Researcher: The target is a DUF1659 domain-containing protein from Bacillota, possibly just one domain of it. The site is one face of a helix with a neighbouring strand and loop, and the binder is a nanobody.

Target sequence: MAVVNNMINSTMQLYLEKGIDADGDPVFGRKSYSNIKLTALEQDVYDVGVGLAGLQQHTLNKIFRIDKGSLDNETTI

Starting nanobody: QVQLQESGGGLVQAGGSLRLSCAVSGSGFLLIRADWYRQAPGKQRELVASLLGPSGTNYADSVKGRFTITRDNAKNTVYLQMNSLKPEDTAVYYCHALVLILGSRLTLEHYWGQGTQVTVSS

Structure prediction before any mutation:
Amino acid sequence: MAVVNNMINSTMQLYLEKGIDADGDPVFGRKSYSNIKLTALEQDVYDVGVGLAGLQQHTLNKIFRIDKGSLDNETTI
Amino acid sequence: QVQLQESGGGLVQAGGSLRLSCAVSGSGFLLIRADWYRQAPGKQRELVASLLGPSGTNYADSVKGRFTITRDNAKNTVYLQMNSLKPEDTAVYYCHALVLILGSRLTLEHYWGQGTQVTVSS
Repeated sequence: MAVVNNMINSTMQLYLEKGIDADGDPVFGRKSYSNIKLTALEQDVYDVGVGLAGLQQHTLNKIFRIDKGSLDNETTI
Repeated sequence: QVQLQESGGGLVQAGGSLRLSCAVSGSGFLLIRADWYRQAPGKQRELVASLLGPSGTNYADSVKGRFTITRDNAKNTVYLQMNSLKPEDTAVYYCHALVLILGSRLTLEHYWGQGTQVTVSS
């Protein structure tokens, strides 16, 4: 009898500066890239985030990696 | 599906210049980071230059001020301009790429070229 974490997906989410409001504060937006390979290295994910932001001429604030899994009881019969 | 082909190596006298090219072929990818490595006989492969995104460059101390990495996105080609070459720059030069493969699952992959010989005579 064992509860396991069955990984479903991995998402990279970029928080990007979209500009500055009237008070001089940054305005943020986000872009999400779902279905990243579950075994992708964090350094490679980070570099992809930085590279994409630069190639799209955006200022990068933060990169998140969001992993989703289901917790299942996969007891063998 | 993604292939890297180096060119532009050869024999050059000390003080000379060469420009290496790395043609990145294939479809359904974005080139995220391009690197040049080199390996001299009996030595470990070392990073020479790196370009992350459009302009994030980094250079080994031994080549700063002499080498320049650039990319041409229209041609999917990465260049290494090597000036003021020294005999110690003699090595096989390898192109390396971190790419994002576009598809139903986004995949981060590393690719290497087969290398091009650079020989600097004194």

How do they meet?

Modeller: The structures and binding outcomes here are all computed estimates, not measurements. Numbering runs sequentially along each chain, without an antibody scheme. The nanobody's Ile32, Leu52, Pro54, Leu100 and Leu108 cover nonpolar parts of the target helix. Its Arg33 pairs with target Asp47, while its Leu98 and His110 meet target Asp44. Binder Arg105 and Leu106 lie along the strand and loop. This design is our initial reference, the best so far, on which each variant is built and against which it is judged.

Researcher: What does Ser55Asp/Gly103Ser do in the nanobody?

Modeller: It is predicted to bind about as well, so the reference stays. Neither position 55 in CDR2 nor 103 in CDR3 keeps a contact with the target, before or after. The added charge and hydroxyl apparently find no partner.

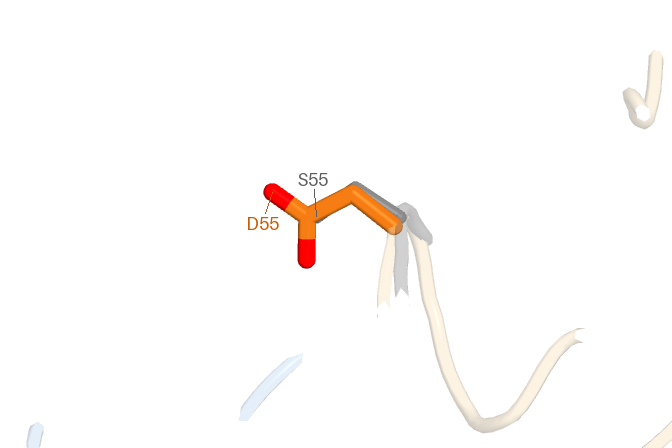
Ser55Asp, with no target residue near enough to draw; close-ups show the old side chain in gray, the new in orange and target residues in blue. Throughout, dashed lines are the polar contacts of just the one model drawn; a bond that most other predictions lack is treated as absent in the text.

Researcher: And Leu31Ala, in CDR1?

Modeller: Predicted binding is worse. Leu31 only grazes target Leu55, yet with alanine the nanobody cannot be placed reliably. So light a contact hardly explains the loss; perhaps leucine also supports the shape of CDR1.

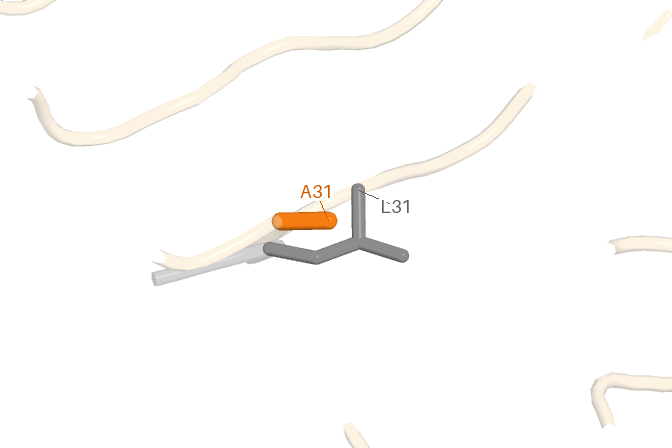
Leu31Ala, with no target residue close enough to show.

Researcher: What about Leu31Phe?

Modeller: That too is predicted to bind worse, and no dependable arrangement replaces the one in which Leu31 brushes target Leu55. Since a smaller side chain and a larger aromatic one both lose, I infer that leucine's shape matters beyond its being nonpolar. Leu31 stays.

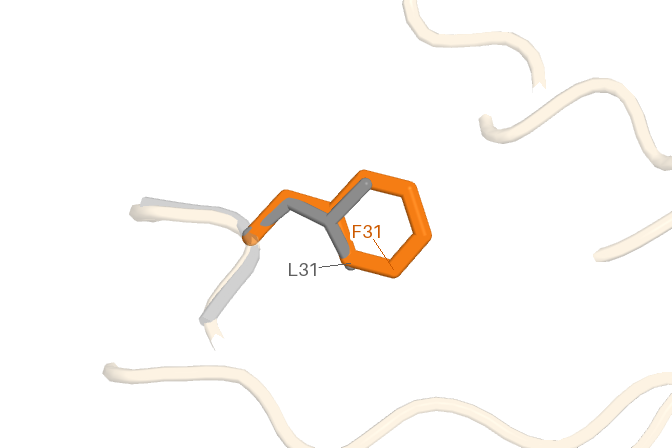
Leu31Phe, with no target residue in drawing range.

Researcher: How does Arg105Ile, in CDR3, fare?

Modeller: It is predicted to bind better and becomes the reference. Arginine rests against target Asn35 and hydrogen-bonds to the backbone of target Ile36, whereas isoleucine lies against target Lys37. Lysine's hydrocarbon stem can suit a nonpolar neighbour, and removing a positive charge near it may also help, apparently outweighing the lost hydrogen bond.

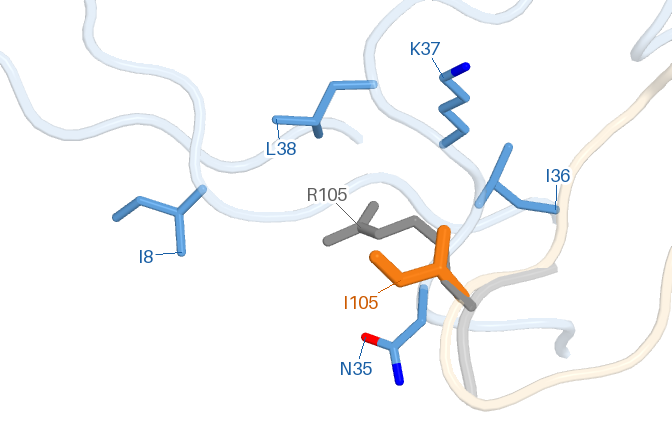
Arg105Ile with target Ile8, Asn35, Ile36, Lys37 and Leu38.

Researcher: With Ile105 in place, what comes of Ser55Val/Gly56Asn?

Modeller: Predicted binding is essentially unchanged, and neither substitution is kept. Both CDR2 positions lack a lasting target contact in either version, which fits their tolerance of these changes.

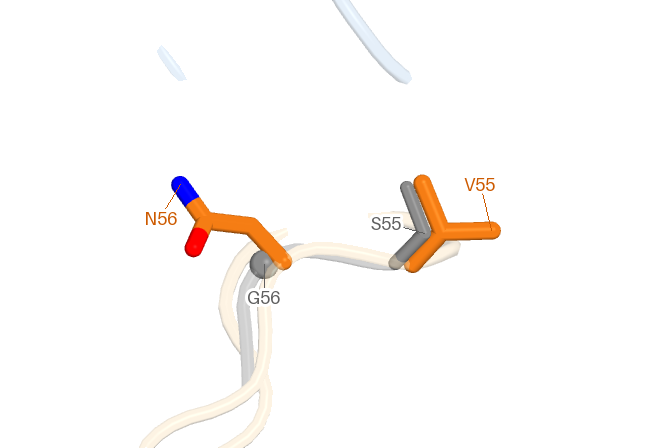
Ser55Val/Gly56Asn, with no target residue near enough to appear.

Researcher: What about Leu106Trp/His110Tyr, both in CDR3?

Modeller: This variant is predicted to bind far worse. In the reference, Leu106 nestles against target Tyr33 and Ile36, and its backbone hydrogen-bonds with those of target Asn35 and Lys37. His110 touches and hydrogen-bonds to target Asp44. With the two larger aromatics, no credible complex emerges. Tryptophan might crowd the backbone pairing, or tyrosine might fit poorly beside the aspartate, but their effects cannot be separated.

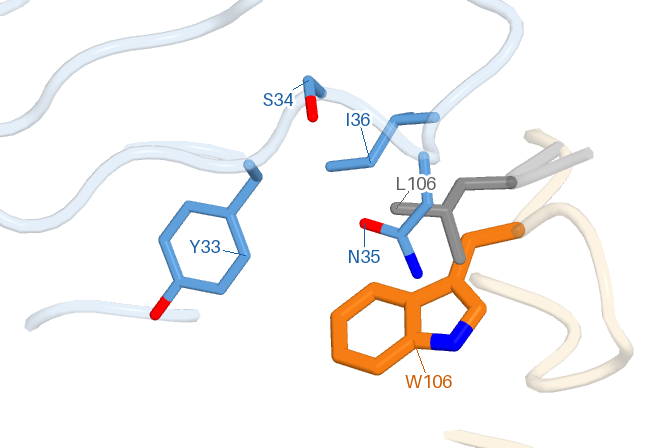
Leu106Trp with target Tyr33, Ser34, Asn35 and Ile36.

Researcher: And Gly53Arg/Ile105Val?

Modeller: Far worse binding is predicted, with the nanobody's placement left uncertain. Gly53 in CDR2 skims target Gly51 and Leu55, where a long, charged arginine may have no room. Valine shortens the side chain that meets target Lys37 by one carbon. Arginine is the more drastic change, though this pair alone cannot assign the blame.

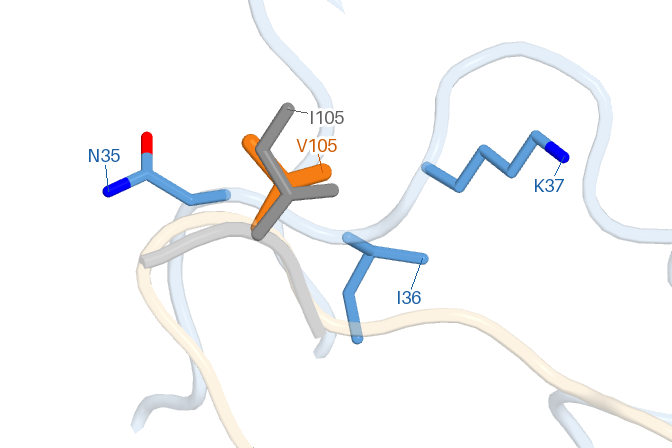
Ile105Val, laid onto the reference's pose, with target Asn35, Ile36 and Lys37.

Researcher: What happens with Leu98Lys, in CDR3?

Modeller: It is predicted to bind far worse. Leu98 sits against target Asp44, so lysine might seem to offer a salt bridge, but the variant has no convincing bound arrangement. Leucine probably supplies close packing where a charged group would be costly to strip of water. A nearby acid does not guarantee that a base will help.

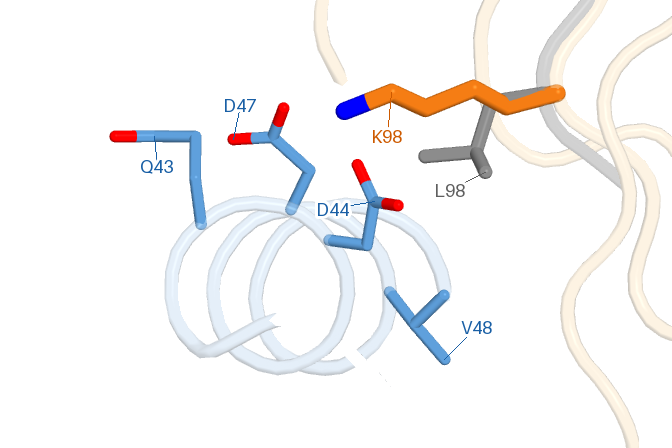
Leu98Lys, overlaid on the reference's pose, with target Gln43, Asp44, Asp47 and Val48.

Researcher: How about Gly53Pro/Leu106Pro?

Modeller: Modelled binding is far worse, and the complex is too uncertain to read new contacts from. Proline lacks a backbone amide hydrogen, so at 106 it could break the pairing with target Asn35 and Lys37, besides giving up leucine's packing. At 53 it would restrict a flexible position beside target Gly51 and Leu55. Either or both could be responsible.

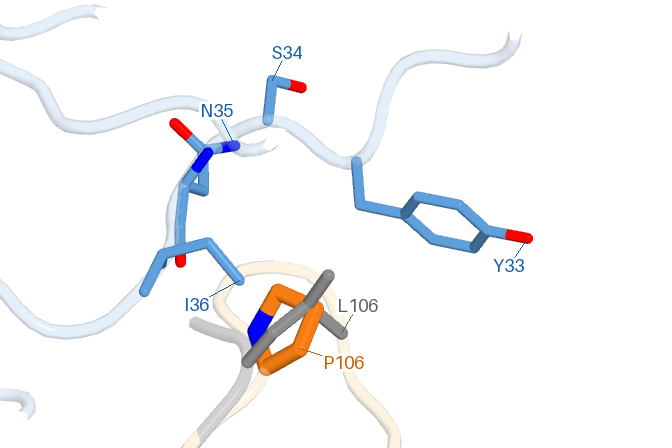
Leu106Pro, placed on the reference's pose, with target Tyr33, Ser34, Asn35 and Ile36.

Researcher: What does Leu30Val/Leu108Arg give?

Modeller: The pair is predicted to bind far worse, with no trustworthy placement. Leu108 in CDR3 fits among target Ile36, Asp44, Val45 and Val48, a mostly nonpolar patch that probably accommodates arginine badly. Leu30 in CDR1 makes only glancing contact with target Leu52, although shortening it may contribute too.

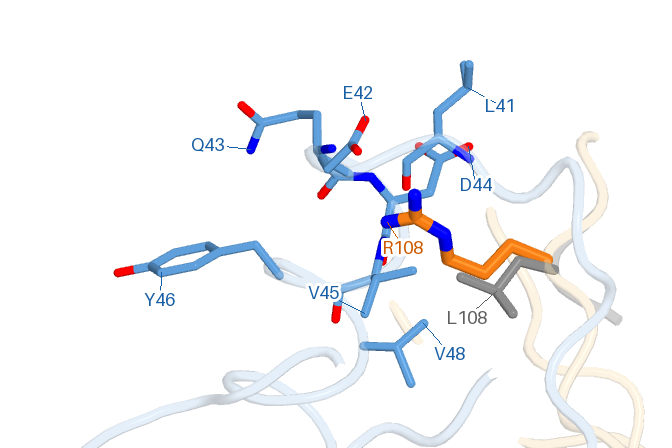
Leu108Arg, laid onto the reference's pose, with target residues including Asp44, Val45 and Val48.

Researcher: And Leu108Ile/His110Arg?

Modeller: Predicted binding stays level, so the reference still carries only Arg105Ile. Isoleucine at 108 retains target Asp44, Val45 and Val48 but loses Ile36. Arginine at 110 replaces histidine's hydrogen bond and packing with a salt bridge to the same Asp44. Each preserves roughly the original role, which may explain the even result.

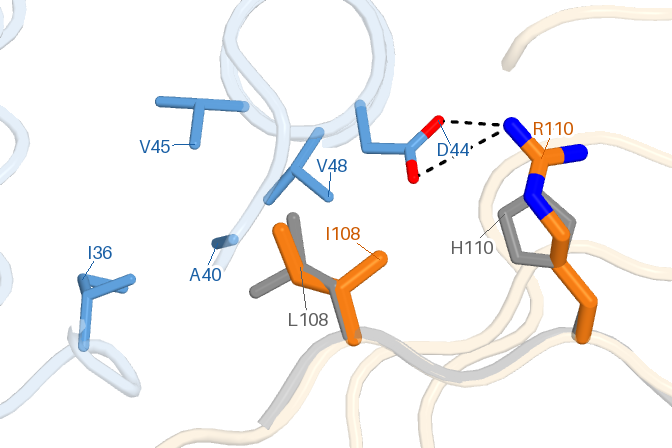
Leu108Ile/His110Arg with target Ile36, Ala40, Asp44, Val45 and Val48.

Researcher: What about Ser55Val/Leu108Pro?

Modeller: It is predicted to bind far better, and both substitutions enter the reference. Pro108 keeps leucine's contacts with target Asp44 and Val48, gives up Ile36 and Val45, and reaches Ala40. Binder Leu98 also gains contact with target Asp47. Proline's compact ring may hold CDR3 in a shape that suits the start of the helix. Val55, like serine, has no persistent target contact, so proline is the likelier cause, though it is not tested alone.

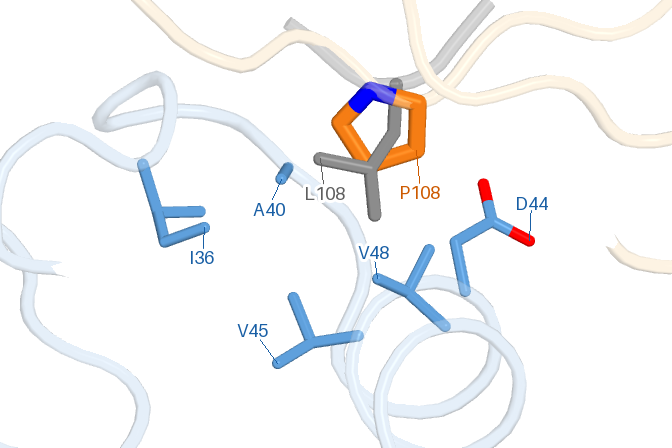
Leu108Pro with target Ile36, Ala40, Asp44, Val45 and Val48.

Researcher: From that reference, what does Pro108Ile/His110Arg do?

Modeller: The prediction is for far worse binding. Isoleucine trades target Ala40 for Val45, and binder Leu98 loses its contacts with target Asp44 and Asp47, even though Arg110 forms a salt bridge to Asp44. Ile108 and Arg110 match the earlier reference but fall well short of this one, which suggests that proline helps seat the surrounding loop.

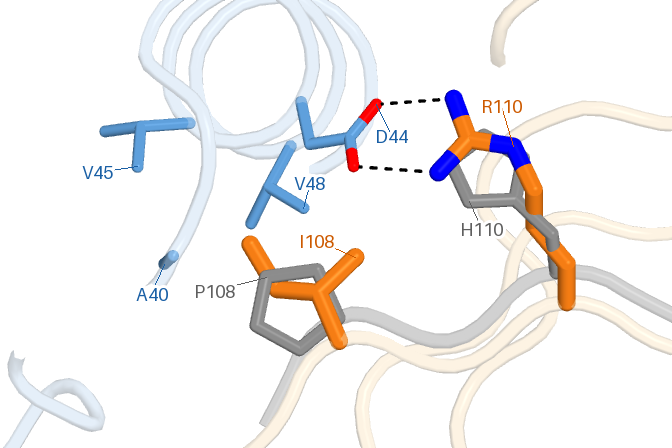
Pro108Ile/His110Arg with target Ala40, Asp44, Val45 and Val48.

Researcher: How does Gly53Leu fare?

Modeller: It is predicted to bind worse. Glycine lightly touches target Gly51 and Leu55; leucine manages only faint contact with Val50 and Gly51, while binder Ile32 loses its packing against target Leu52. Bulk here may nudge the nanobody off the helix, a reading consistent with the arginine and proline variants. Gly53 stays.

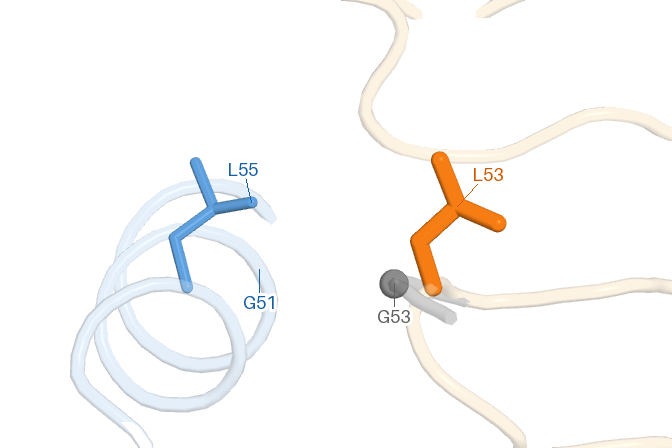
Gly53Leu with target Gly51 and Leu55.

Researcher: And Leu30Ile/His110Arg?

Modeller: No real change in binding is predicted, and neither is adopted. Ile30 settles against target Leu52, which leucine only brushes, and Arg110 again makes a salt bridge where histidine hydrogen-bonds to target Asp44. Contacts that look stronger need not improve a design. Arginine's apparent harmlessness here also points to proline's removal as the trouble in Pro108Ile/His110Arg.

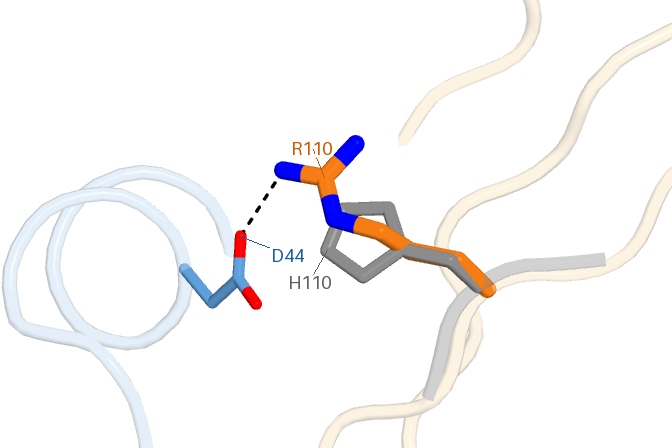
His110Arg with target Asp44.

Researcher: What does Ile105Val do on its own?

Modeller: It is predicted to bind about equally well, so Ile105 remains. Both branched side chains lean on target Lys37, and the extra carbon seems dispensable. That implicates arginine in Gly53Arg/Ile105Val, with the caution that the two variants have different references.

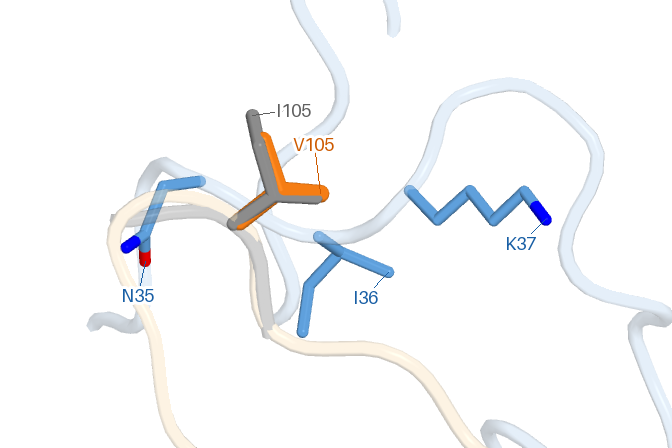
Ile105Val with target Asn35, Ile36 and Lys37.

Researcher: What about Leu98Pro?

Modeller: Binding is predicted to be far worse. Leu98 spans target Asp44 and Asp47 in the reference, and with proline there is no reliable complex. Proline has less reach and may distort the base of CDR3. Together with Leu98Lys, this suggests a need for leucine's nonpolar bulk.

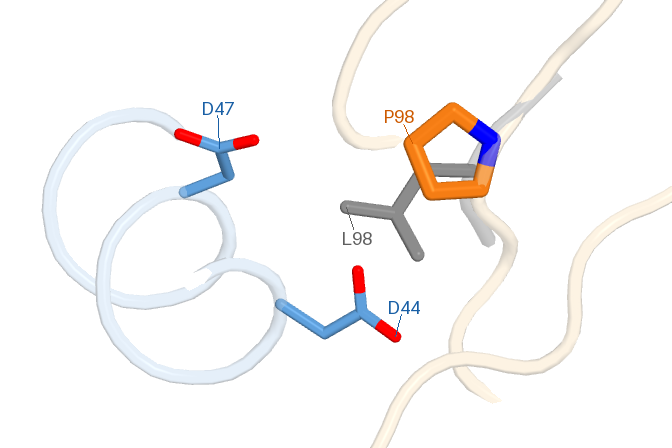
Leu98Pro, overlaid on the reference's pose, with target Asp44 and Asp47.

Researcher: And Arg33Asn/His110Met?

Modeller: That variant is predicted to bind far worse. In CDR1, Arg33's salt bridge to target Asp47 disappears, and asparagine finds no stable partner. Met110 only skims target Asp44, without histidine's hydrogen bond. Binder Leu52 also loses target Asp47, while binder Leu98 gains target Val48. Depriving both acids of their polar partners plausibly explains the drop, though each substitution's share is unknown.

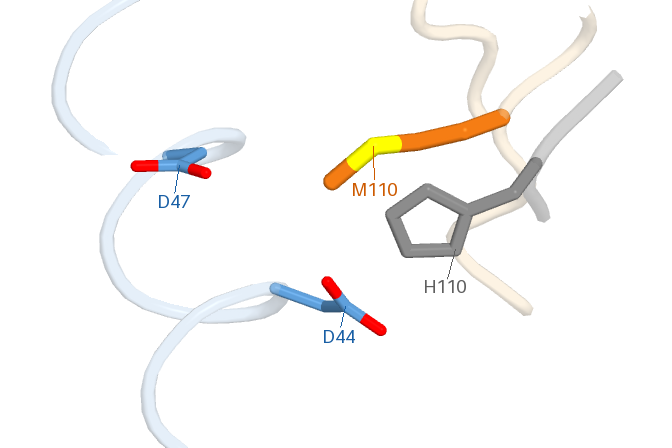
His110Met with target Asp44 and Asp47.

Researcher: Which design comes out best overall?

Modeller: The one carrying Ser55Val/Arg105Ile/Leu108Pro. It is predicted to bind far better than the starting nanobody, with moderate confidence in its modelled interface.

Final sequence: QVQLQESGGGLVQAGGSLRLSCAVSGSGFLLIRADWYRQAPGKQRELVASLLGPVGTNYADSVKGRFTITRDNAKNTVYLQMNSLKPEDTAVYYCHALVLILGSILTPEHYWGQGTQVTVSS

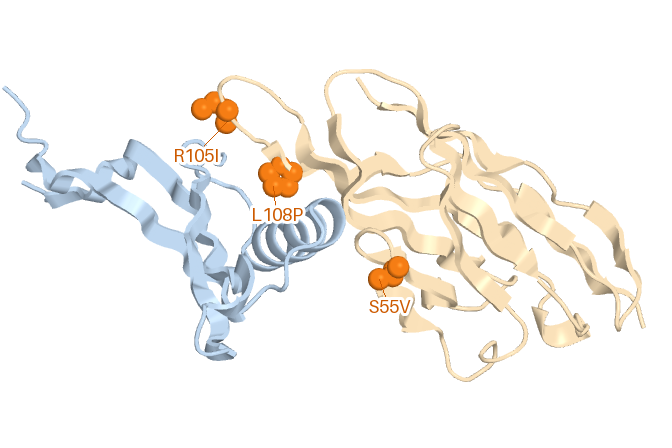
The whole final complex, with the target pale blue, the binder pale orange and side chains that differ from the start as orange spheres.

Researcher: So what does this target want from a binder?

Modeller: The predictions favor close nonpolar packing along the helix, with polar partners for its two aspartates. Binder Ile32, Leu52, Pro54 and Leu100 supply much of that packing, though none is varied. Leu98 lies across target Asp44 and Asp47, and proline is the favored residue at 108, against target Ala40, Asp44 and Val48. Binder Arg33 pairs with target Asp47, while histidine or arginine at 110 serves target Asp44.

Along the strand and loop, they favor Leu106 with its backbone free to hydrogen-bond, and isoleucine or valine at 105 beside target Lys37. Binder positions 55, 56 and 103 appear tolerant of the changes tried.

The predictions argue against bulk at binder Gly53, alanine or phenylalanine at 31, and lysine or proline at 98. On the weaker evidence of paired substitutions, they also discourage tryptophan or proline at 106, arginine at 108, tyrosine or methionine at 110, and giving up Arg33.